# A nanobody on the surface of a histidine phosphatase family protein

The binder covers a patch of helices, loops and a little strand, where charged side chains lie beside hydrophobic ones. The target is a histidine phosphatase family protein, possibly just one domain of it, and the binder is a 124-residue nanobody. All structures and effects here come from computer prediction rather than measurement.

Target sequence: MYLARHGETEWSRNGRHTSHTDLPLTPEGEAQAQVLRLRLSGLSFDAVYSSPLQRAARSAEIAGFPDPRVTPLLREFDYGEYEGVTTREIHARRPGWELYKDGCPGGETPAQVYTRALEFIQICETTGGRVLAFAHGHILRAVAVAWLRLDIAAAAGLQLDVATLNRLREDPDHGRLLAMWNAP

Starting nanobody: QVQLVESGGGLVQAGDSLRVSCAGSGFSFKDYALGWFRQAPGKEREFVASIAWTGDTDYADSVRGRFTISRDNAESMMYLQMNSLKPEDTAVYYCAAAATTTTLRLRPSEVDYWGQGTQVTVSS

Structure prediction before any mutation:
């Protein structure tokens, strides 16, 4: 299972939490998706998935996958009242706030996102073969943690930059692996 | 456990109305495309209606204007209101859920979960 975070948007560039706000890629974000195309060249996939949000779908298109299977299971952690706000601004009001512990008021809880991640993993396992998914920073961390059967709190320790490629696989001898993470 | 449970089927006369329901549990209901399919004896299962997670709908030409699909995400329910029923509408009606789609019209190959079906019989 290959996982790609979408390219840069205005809000990823300035650290603003983005979930349902349907921002386009910046020109740099489009350039990053062209680099993803080069890194994905020579790989074939039995299925390609995308979040319905344009930043993910456009990244998929530019990377050479114009017709992905779209699913809202891959949409970003719903930030609710924290949509468009920075972590610094949240901490000014709630200094102990942690996304994977506290969730977002009016948005999702960590448990809800973990459940969606498990459902997406099940869809990929039913499809079988090599799969590729284009999505967002926190949902992809949740997929990785759910793949490893870890508590959702472990996602806080995973850095995931825009336009990076990640790989989850199963090894006959070692079981479920995080084989590649945050690769430029 | 994922479950889709249909209800509201029965025997009606041509021209009558009937509403069938589908209760979903064990999955993120609001994040799935939903649909109704039907199967008459000796026939292949055919598309009736779909409703995306966005609320956008599509219908088979044979039911367009007579049937209305809807969803209630808060109650995890999907409905099919069937008006002006014809004997040709006689079938087992199945609810369906799909996490992934390529178009608005739901295809059987995209369906992740099927219900057990409810019988609708329209007598002349």
């Amino acid at each position: 299972m290959y996982l790609a975070r979408h390219g840069e948007t205005e809000w990823s560039r300035n650290g603003r939490h983005t979930s349902h706000t349907d921002l386009p890629l910046t020109p740099e974000g489009e350039a990053q998706a062209q680099v993803l195309r080069l890194r994905l060249s020579g790989l074939s996939f039995d299925a390609v998935y995308s979040s319905p949000l344009q930043r993910a779908a456009r990244s998929a298109e530019i990377a050479g996958f114009p017709d992905p299977r779209v699913t809202p299971l891959l949409r970003e952690f719903d930030y609710g009242e924290y949509e468009g706000v920075t972590t610094r601004e949240i901490h000014a009001r709630r200094p102990g706030w942690e996304l994977y512990k506290d969730g977002c008021p009016g948005g999702e809880t960590p448990a809800q996102v973990y459940t969606r991640a498990l459902e997406f993993i099940q869809i990929c396992e039913t499809t079988g073969g090599r799969v590729l998914a284009f999505a967002h920073g926190h949902i992809l961390r949740a997929v990785a943690v759910a793949w490893l059967r870890l508590d959702i709190a472990a996602a806080a320790g995973l850095q995931l930059d825009v336009a990076t490629l990640n790989r989850l696989r199963e090894d006959p001898d070692h079981g479920r692996l995080l084989a590649m993470w945050n690769a430029p | 456990q994922v479950q889709l449970v249909e209800s509201g089927g029965g025997l009606v006369q041509a021209g009558d109305s009937l509403r069938v329901s589908c209760a979903g549990s064990g999955f993120s209901f609001k994040d799935y495309a939903l649909g109704w399919f039907r199967q008459a004896p000796g026939k292949e299962r055919e598309f009736v209606a779909s409703i995306a997670w966005t609320g956008d709908t599509d219908y088979a030409d044979s039911v367009r204007g007579r049937f209305t699909i809807s969803r209630d995400n808060a109650e995890s329910m999907m409905y099919l209101q069937m008006n002006s029923l014809k004997p040709e509408d006689t079938a087992v009606y199945y609810c369906a859920a799909a996490a992934t789609t390529t178009t608005l019209r739901l295809r059987p190959s995209e369906v992740d979960y099927w219900g057990q079906g409810t019988q609708v019989t329209v007598s002349s």

Residues are numbered sequentially along each chain, without an antibody numbering scheme. Every mutation is in the binder, and each trial starts from the best design so far.

## CDR3 beside target Y49 and R69

Problem 1. In the computational model, does T to Y at position 100 tighten or loosen the complex?

Solution. It tightens the complex, and Y100 is carried forward. In CDR3, the threonine lies against target Y49, R69 and T71. Tyrosine gives up T71, keeps the other contacts and adds a hydrogen bond to R69. A better fit against Y49 and R69 may explain the gain, though the bond itself need not be the cause.

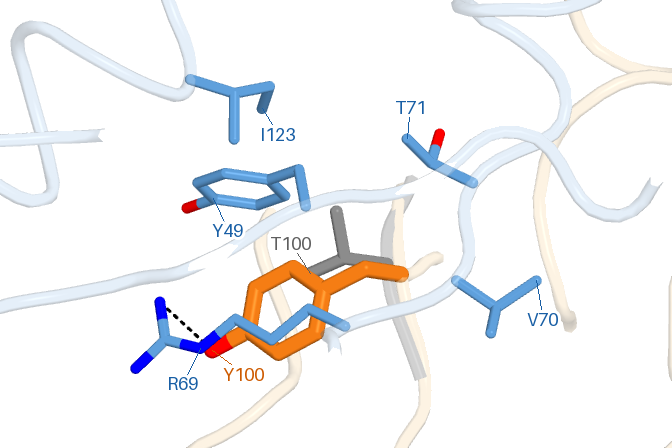
T to Y at position 100, with the old side chain in gray, the new one in orange, and target residues including Y49, R69 and T71 in blue. In every panel, a dashed line is a polar contact in that particular model; only those that persist from model to model count as bonds in the text.

Problem 2. Relative to the best design so far, is Y to V at position 100 predicted to give a tighter or a looser binder?

Solution. Neither; predicted affinity is about equal, so Y100 stays. Valine loses the hydrogen bond but still touches target Y49 and R69, and adds T71 and I123. Nearby, binder A99 shifts from target I123 to L73, Y32 loses L73, and binder D31 nears the like-charged target E108. The extra packing plausibly offsets the losses.

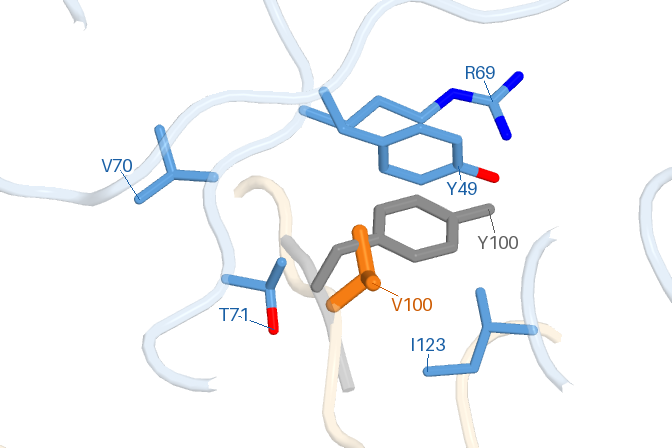
Y to V at position 100, with target Y49, R69, T71 and I123.

## CDR1 and CDR3 around target E119 and T71

Problem 3. Do F to H at position 27 and Y to D at position 100 strengthen the binder's predicted hold?

Solution. No, predicted binding gets far weaker, and both are dropped. F27 in CDR1 only grazes target E119, while Y100 rests against target Y49 and R69. The variant has no reliable placement. Aspartate could in principle pair with R69, but may suit the partly hydrophobic patch poorly. Neither mutation can be blamed alone.

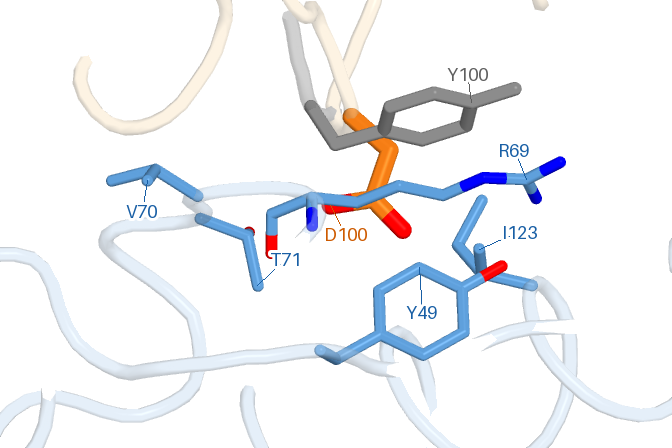
Y to D at position 100, overlaid on the earlier pose, with target Y49, R69 and I123.

Problem 4. With Y to G at position 32, does the binder retain less predicted affinity than the best design so far?

Solution. Yes, far less, so Y32 stays. This CDR1 tyrosine leans on target L73 and hydrogen-bonds to E119 on a target helix. Glycine can do neither with a side chain, and the model finds no convincing complex. The single mutation suggests that Y32 anchors the interface.

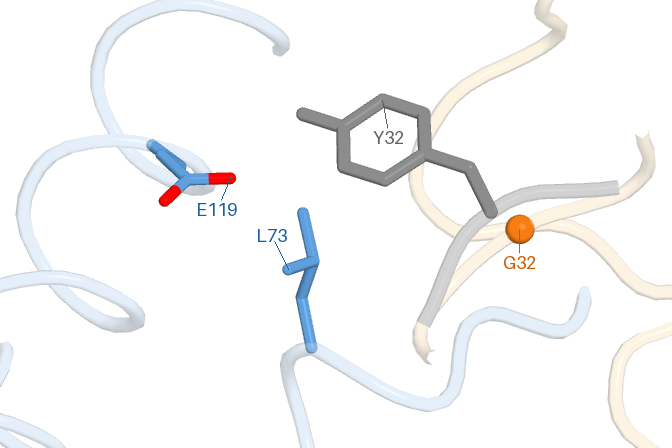
Y to G at position 32, overlaid on the earlier pose, with target L73 and E119.

Problem 5. Rank S to A at position 28 plus Y to R at position 100 against the best design so far: which is predicted to bind more strongly?

Solution. The best design so far, by a wide margin. S28 in CDR1 hydrogen-bonds to target E119 through both backbone and side chain, and alanine lacks the hydroxyl. Arginine replaces the ring beside target R69 with a like charge. Either could explain why the variant's position becomes uncertain.

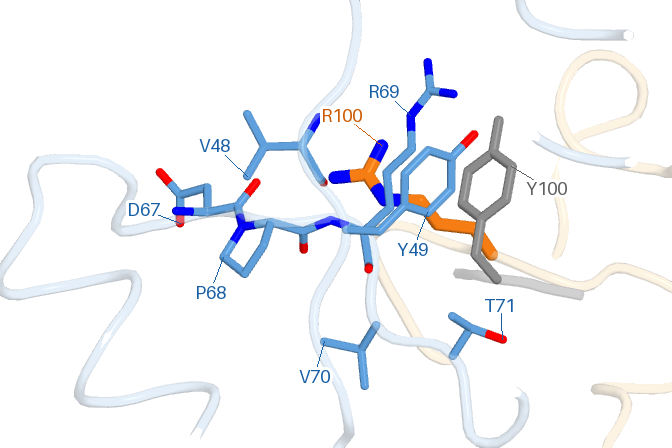
Y to R at position 100, overlaid on the earlier pose, with target Y49, R69 and T71.

Problem 6. How does S to D at position 28 with A to K at position 99 fare in the prediction?

Solution. It fares far worse and is discarded. Aspartate puts a negative charge where serine bonds to target E119. A99 in CDR3 touches target I123 and makes a backbone hydrogen bond to T71, so lysine brings a charge into largely hydrophobic surroundings. Both are plausible problems, but no dependable pose emerges to distinguish them.

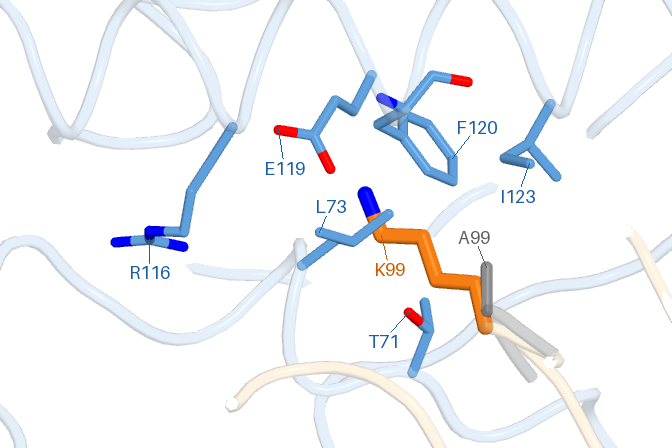
A to K at position 99, overlaid on the earlier pose, with target T71, L73 and I123.

Problem 7. In the model, do Y to H at position 32 and T to Y at position 101 tighten or loosen the complex?

Solution. They loosen it, and neither is kept. Histidine only brushes target L73 and E119, losing the tyrosine's packing and hydrogen bond. At CDR3 position 101, old and new residues alike skim target V70, while binder A99 gains target L73. The lost contacts point toward position 32, although the mutations are not separated.

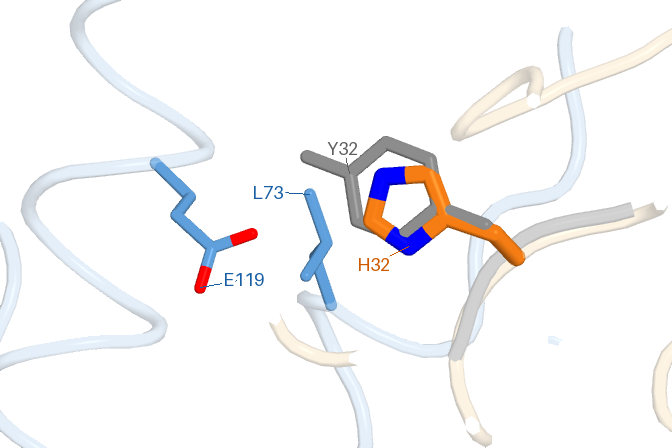
Y to H at position 32, with target L73 and E119.

Problem 8. Is the variant with S to K at position 28 and A to I at position 99 predicted to be a tighter or a looser binder?

Solution. Much looser, so it is set aside. Lysine complements the charge of target E119, but may not reproduce serine's short-range hydrogen bonding. Isoleucine adds a branch next to the backbone that bonds to target T71. With no trustworthy pose, both explanations remain tentative.

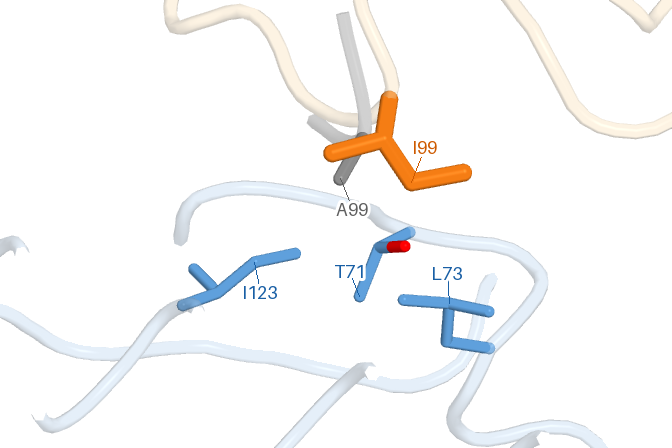
A to I at position 99, with target T71, L73 and I123.

Problem 9. Do D to I at position 31 and T to G at position 101 strengthen predicted binding?

Solution. No, it gets far weaker in the model, and both are dropped. D31 in CDR1 touches target P72 and forms a salt bridge with R75, which isoleucine cannot make. T101 has only a marginal contact with target V70, but glycine may make CDR3 too flexible. The variant cannot be placed reliably, leaving the cause open.

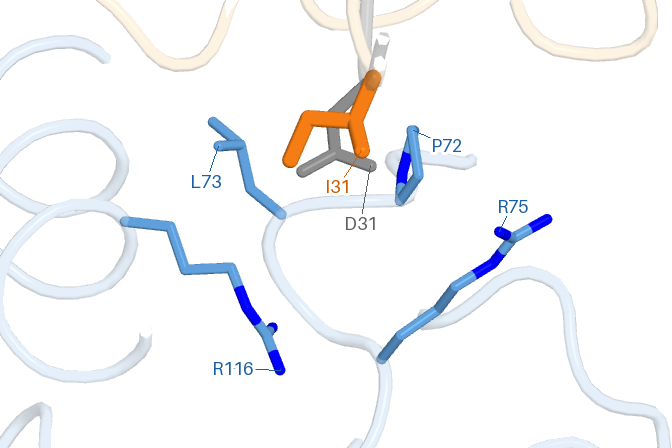
D to I at position 31, with target P72, R75 and R116.

Problem 10. With A to M at position 99, does the binder retain less predicted affinity?

Solution. No, it retains about the same, and A99 stays. Methionine keeps the backbone bond to target T71 and the I123 contact, and reaches Y49, L73 and F120. Binder D31 and Y32 also gain packing. However, binder Y100 loses target Y49 and its bond to R69, so the gains appear to come at a neighbour's expense.

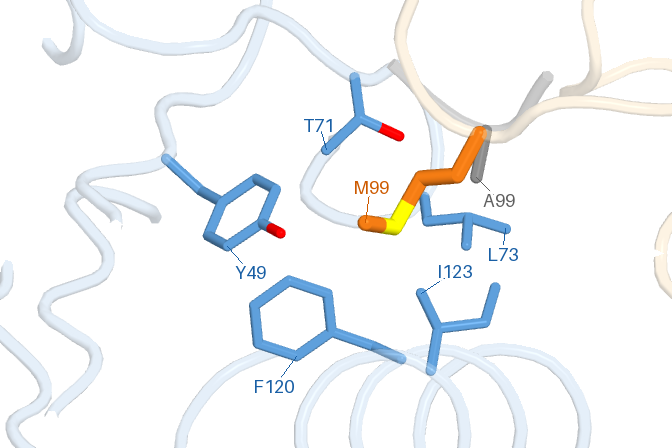
A to M at position 99, with target Y49, T71, L73, F120 and I123.

Problem 11. Rank Y to M at position 32 against the best design so far: which is predicted to bind more strongly?

Solution. The best design so far, by a large margin. Methionine is hydrophobic enough for target L73 but cannot replace the hydroxyl's bond to E119, and no clear binding mode is found. Together with glycine and histidine, this suggests that the site needs tyrosine's combination of ring, reach and hydroxyl.

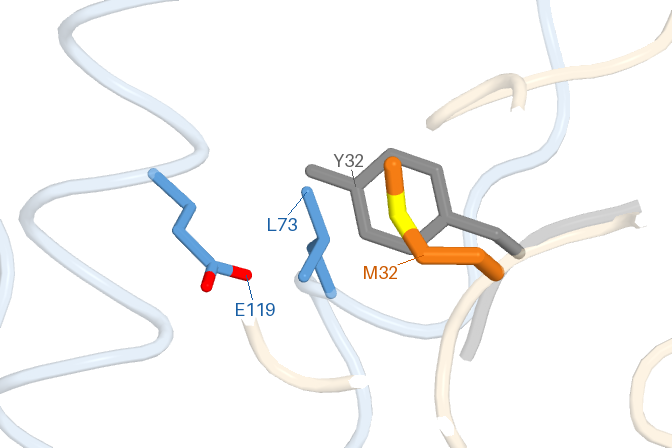
Y to M at position 32, with target L73 and E119.

Problem 12. How does Y to L at position 32 with A to L at position 99 fare in the model?

Solution. It fares far worse and is not kept. Leucine at 32 cannot hydrogen-bond to target E119, and leucine at 99 adds branched bulk near target T71 and I123. The complex is too uncertain to show new contacts. Losing Y32 could be enough, so this says little about position 99.

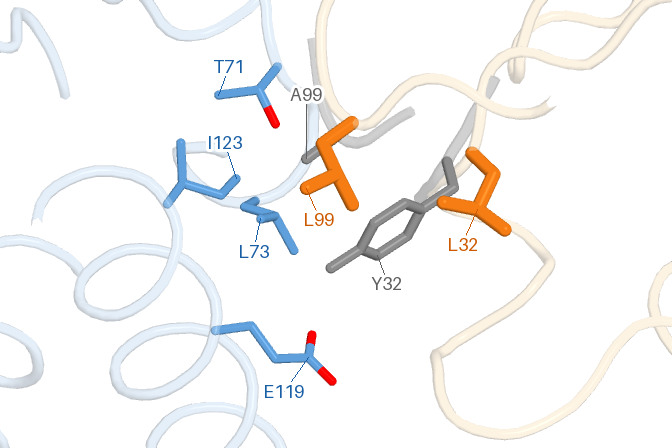
Y to L at position 32 and A to L at position 99, with target T71, L73, E119 and I123.

Problem 13. In the model, do Y to L at position 100 and T to S at position 101 tighten or loosen the complex?

Solution. They loosen it greatly, and both are dropped. Leucine gives up tyrosine's bond to target R69, serine removes a methyl group near target V70, and no credible pose remains. Since valine is tolerated at 100 without that bond, the known contacts do not explain the loss.

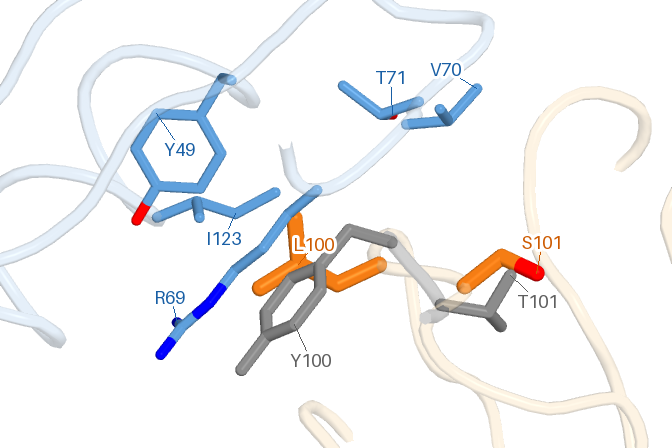
Y to L at position 100 and T to S at position 101, with target Y49, R69 and V70.

## The loops around target P72 and R75

Problem 14. Is the variant with D to F at position 31 and Y to V at position 100 predicted to be a tighter or a looser binder?

Solution. Much tighter, and both mutations are carried forward. Phenylalanine gives up the salt bridge to target R75, keeps P72, and lies against E108 and R116. Valine again touches target Y49, R69, T71 and I123. Binder W53 exchanges target V70 for P52 and R75, and binder K30 no longer sits close to the like-charged R75.

Valine alone makes little difference in trial 2, so F31 is the likely source of the gain, perhaps with valine's help. A flat ring can cover both a proline and the carbon-rich stems of charged side chains.

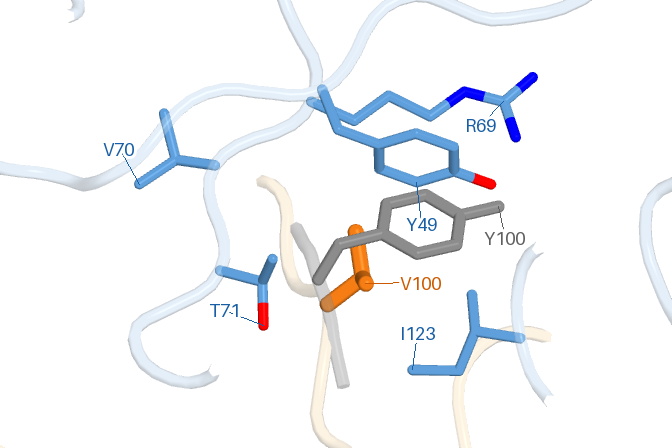
Y to V at position 100, with target Y49, R69, T71 and I123.

Problem 15. Do K to R at position 30 and W to E at position 53 strengthen the predicted hold?

Solution. Yes, predicted binding strengthens, and both are carried forward. In CDR1, K30 hardly reaches target D78, whereas arginine forms a salt bridge with it. In CDR2, W53 rests on target P52, P72 and R75; glutamate loses P52, keeps P72 and forms a salt bridge with R75. Matching these opposite charges probably helps, though each mutation's share is unknown.

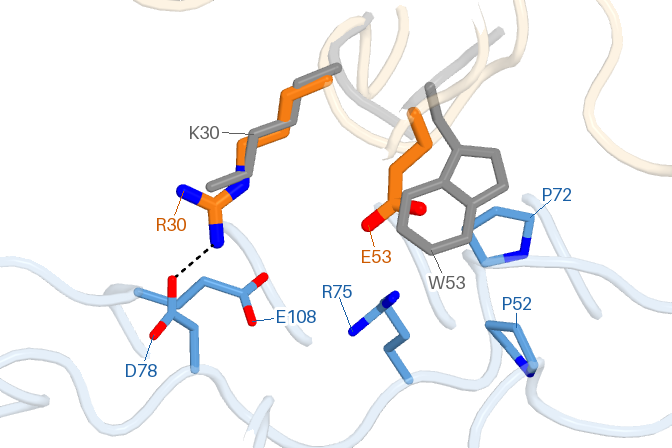
K to R at position 30 and W to E at position 53, with target P72, R75 and D78.

Problem 16. With R to E at position 30 and T to D at position 54, does the binder retain less predicted affinity?

Solution. Yes, it retains less, so R30 and T54 stay. Glutamate loses the salt bridge to target D78. T54 in CDR2 lightly touches target R75, but aspartate does not pair with it. Neither new residue keeps a stable target contact, and the lost bridge is a plausible cause.

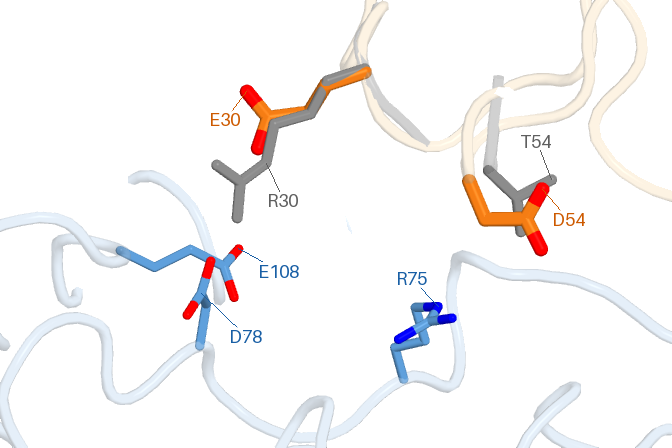
R to E at position 30 and T to D at position 54, with target R75, D78 and E108.

## CDR1 and CDR3 at the sides of the patch

Problem 17. Rank F to Y at position 31 plus V to R at position 100 against the best design so far: which is predicted to bind more strongly?

Solution. The best design so far, by a long way. Tyrosine adds a hydroxyl to a ring now surrounded by target P72, R75, E108 and R116. Arginine brings a positive charge to valine's place beside target Y49, R69 and I123. The model cannot settle on a pose. As in trial 5, repulsion from R69 is a suspect, but arginine is never tested alone.

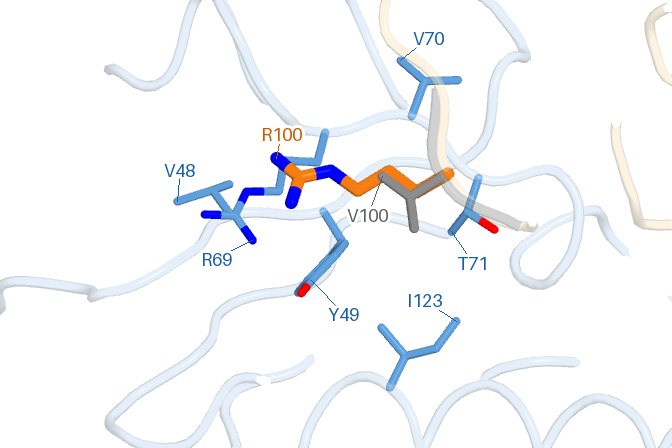
V to R at position 100, overlaid on the earlier pose, with target Y49, R69 and I123.

Problem 18. How does F to H at position 27 with T to R at position 101 fare in the prediction?

Solution. It fares far worse, and neither mutation is kept. Where F27 grazes target E119, histidine hydrogen-bonds to E108 and touches Q112. T101 in this design has a backbone-to-backbone bond with target V70, which shrinks to a faint contact with arginine. Binder S28 also loses its backbone bond to target E119, F31 loses target E108, and E53 loses its bridge to target R75. The binder appears to shift, giving up more than it gains.

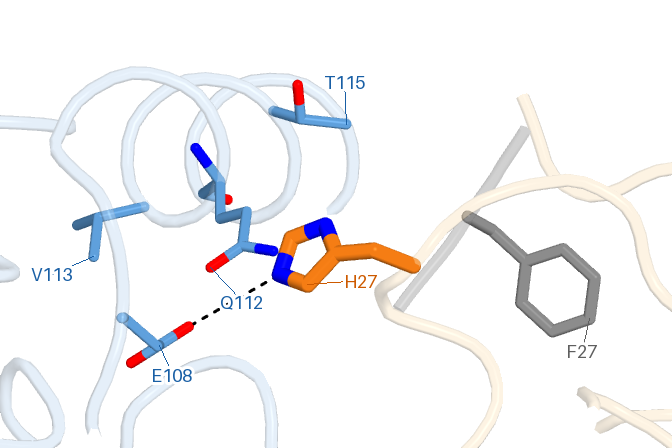
F to H at position 27, with the old binder overlaid on the new pose, and target E108, Q112 and T115.

## The whole interface

The best design overall comes from trial 15, with R30, F31, E53 and V100 replacing the starting residues. It is predicted to bind far better than the start, and its interface is modelled with confidence.

Final nanobody: QVQLVESGGGLVQAGDSLRVSCAGSGFSFRFYALGWFRQAPGKEREFVASIAETGDTDYADSVRGRFTISRDNAESMMYLQMNSLKPEDTAVYYCAAAAVTTTLRLRPSEVDYWGQGTQVTVSS

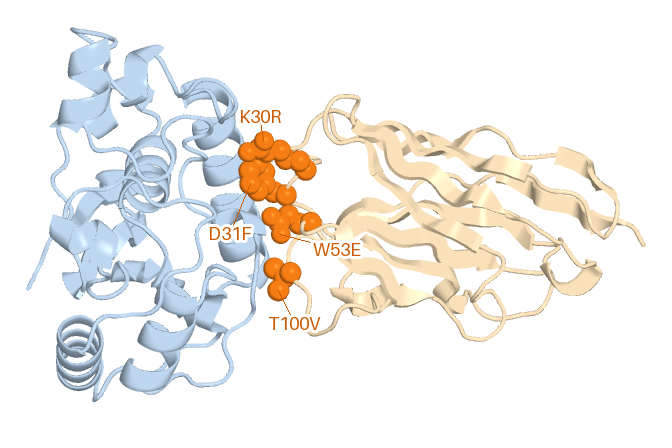
The final complex, with the target in pale blue, the binder in pale orange, and side chains that differ from the start as orange spheres.

The predictions favor a CDR1 with tyrosine at 32, spanning target L73 and E119, and serine at 28, also bonding to E119. They favor phenylalanine at 31, against target P72, R75, E108 and R116. Beside it, they favor arginine at 30 for target D78 together with glutamate at 53 for target R75.

In CDR3, they favor keeping the backbone bonds from position 99 to target T71 and from T101 to target V70. Alanine is enough at 99, and methionine adds no net benefit. Position 100 suits an uncharged valine or tyrosine against target Y49 and R69.

The clearest change to avoid is replacing Y32. Charges at 99 or 100, branched residues at 99, a negative charge at 30, histidine at 27 and replacements of S28 or T101 are also disfavored, though that evidence comes only from paired mutations.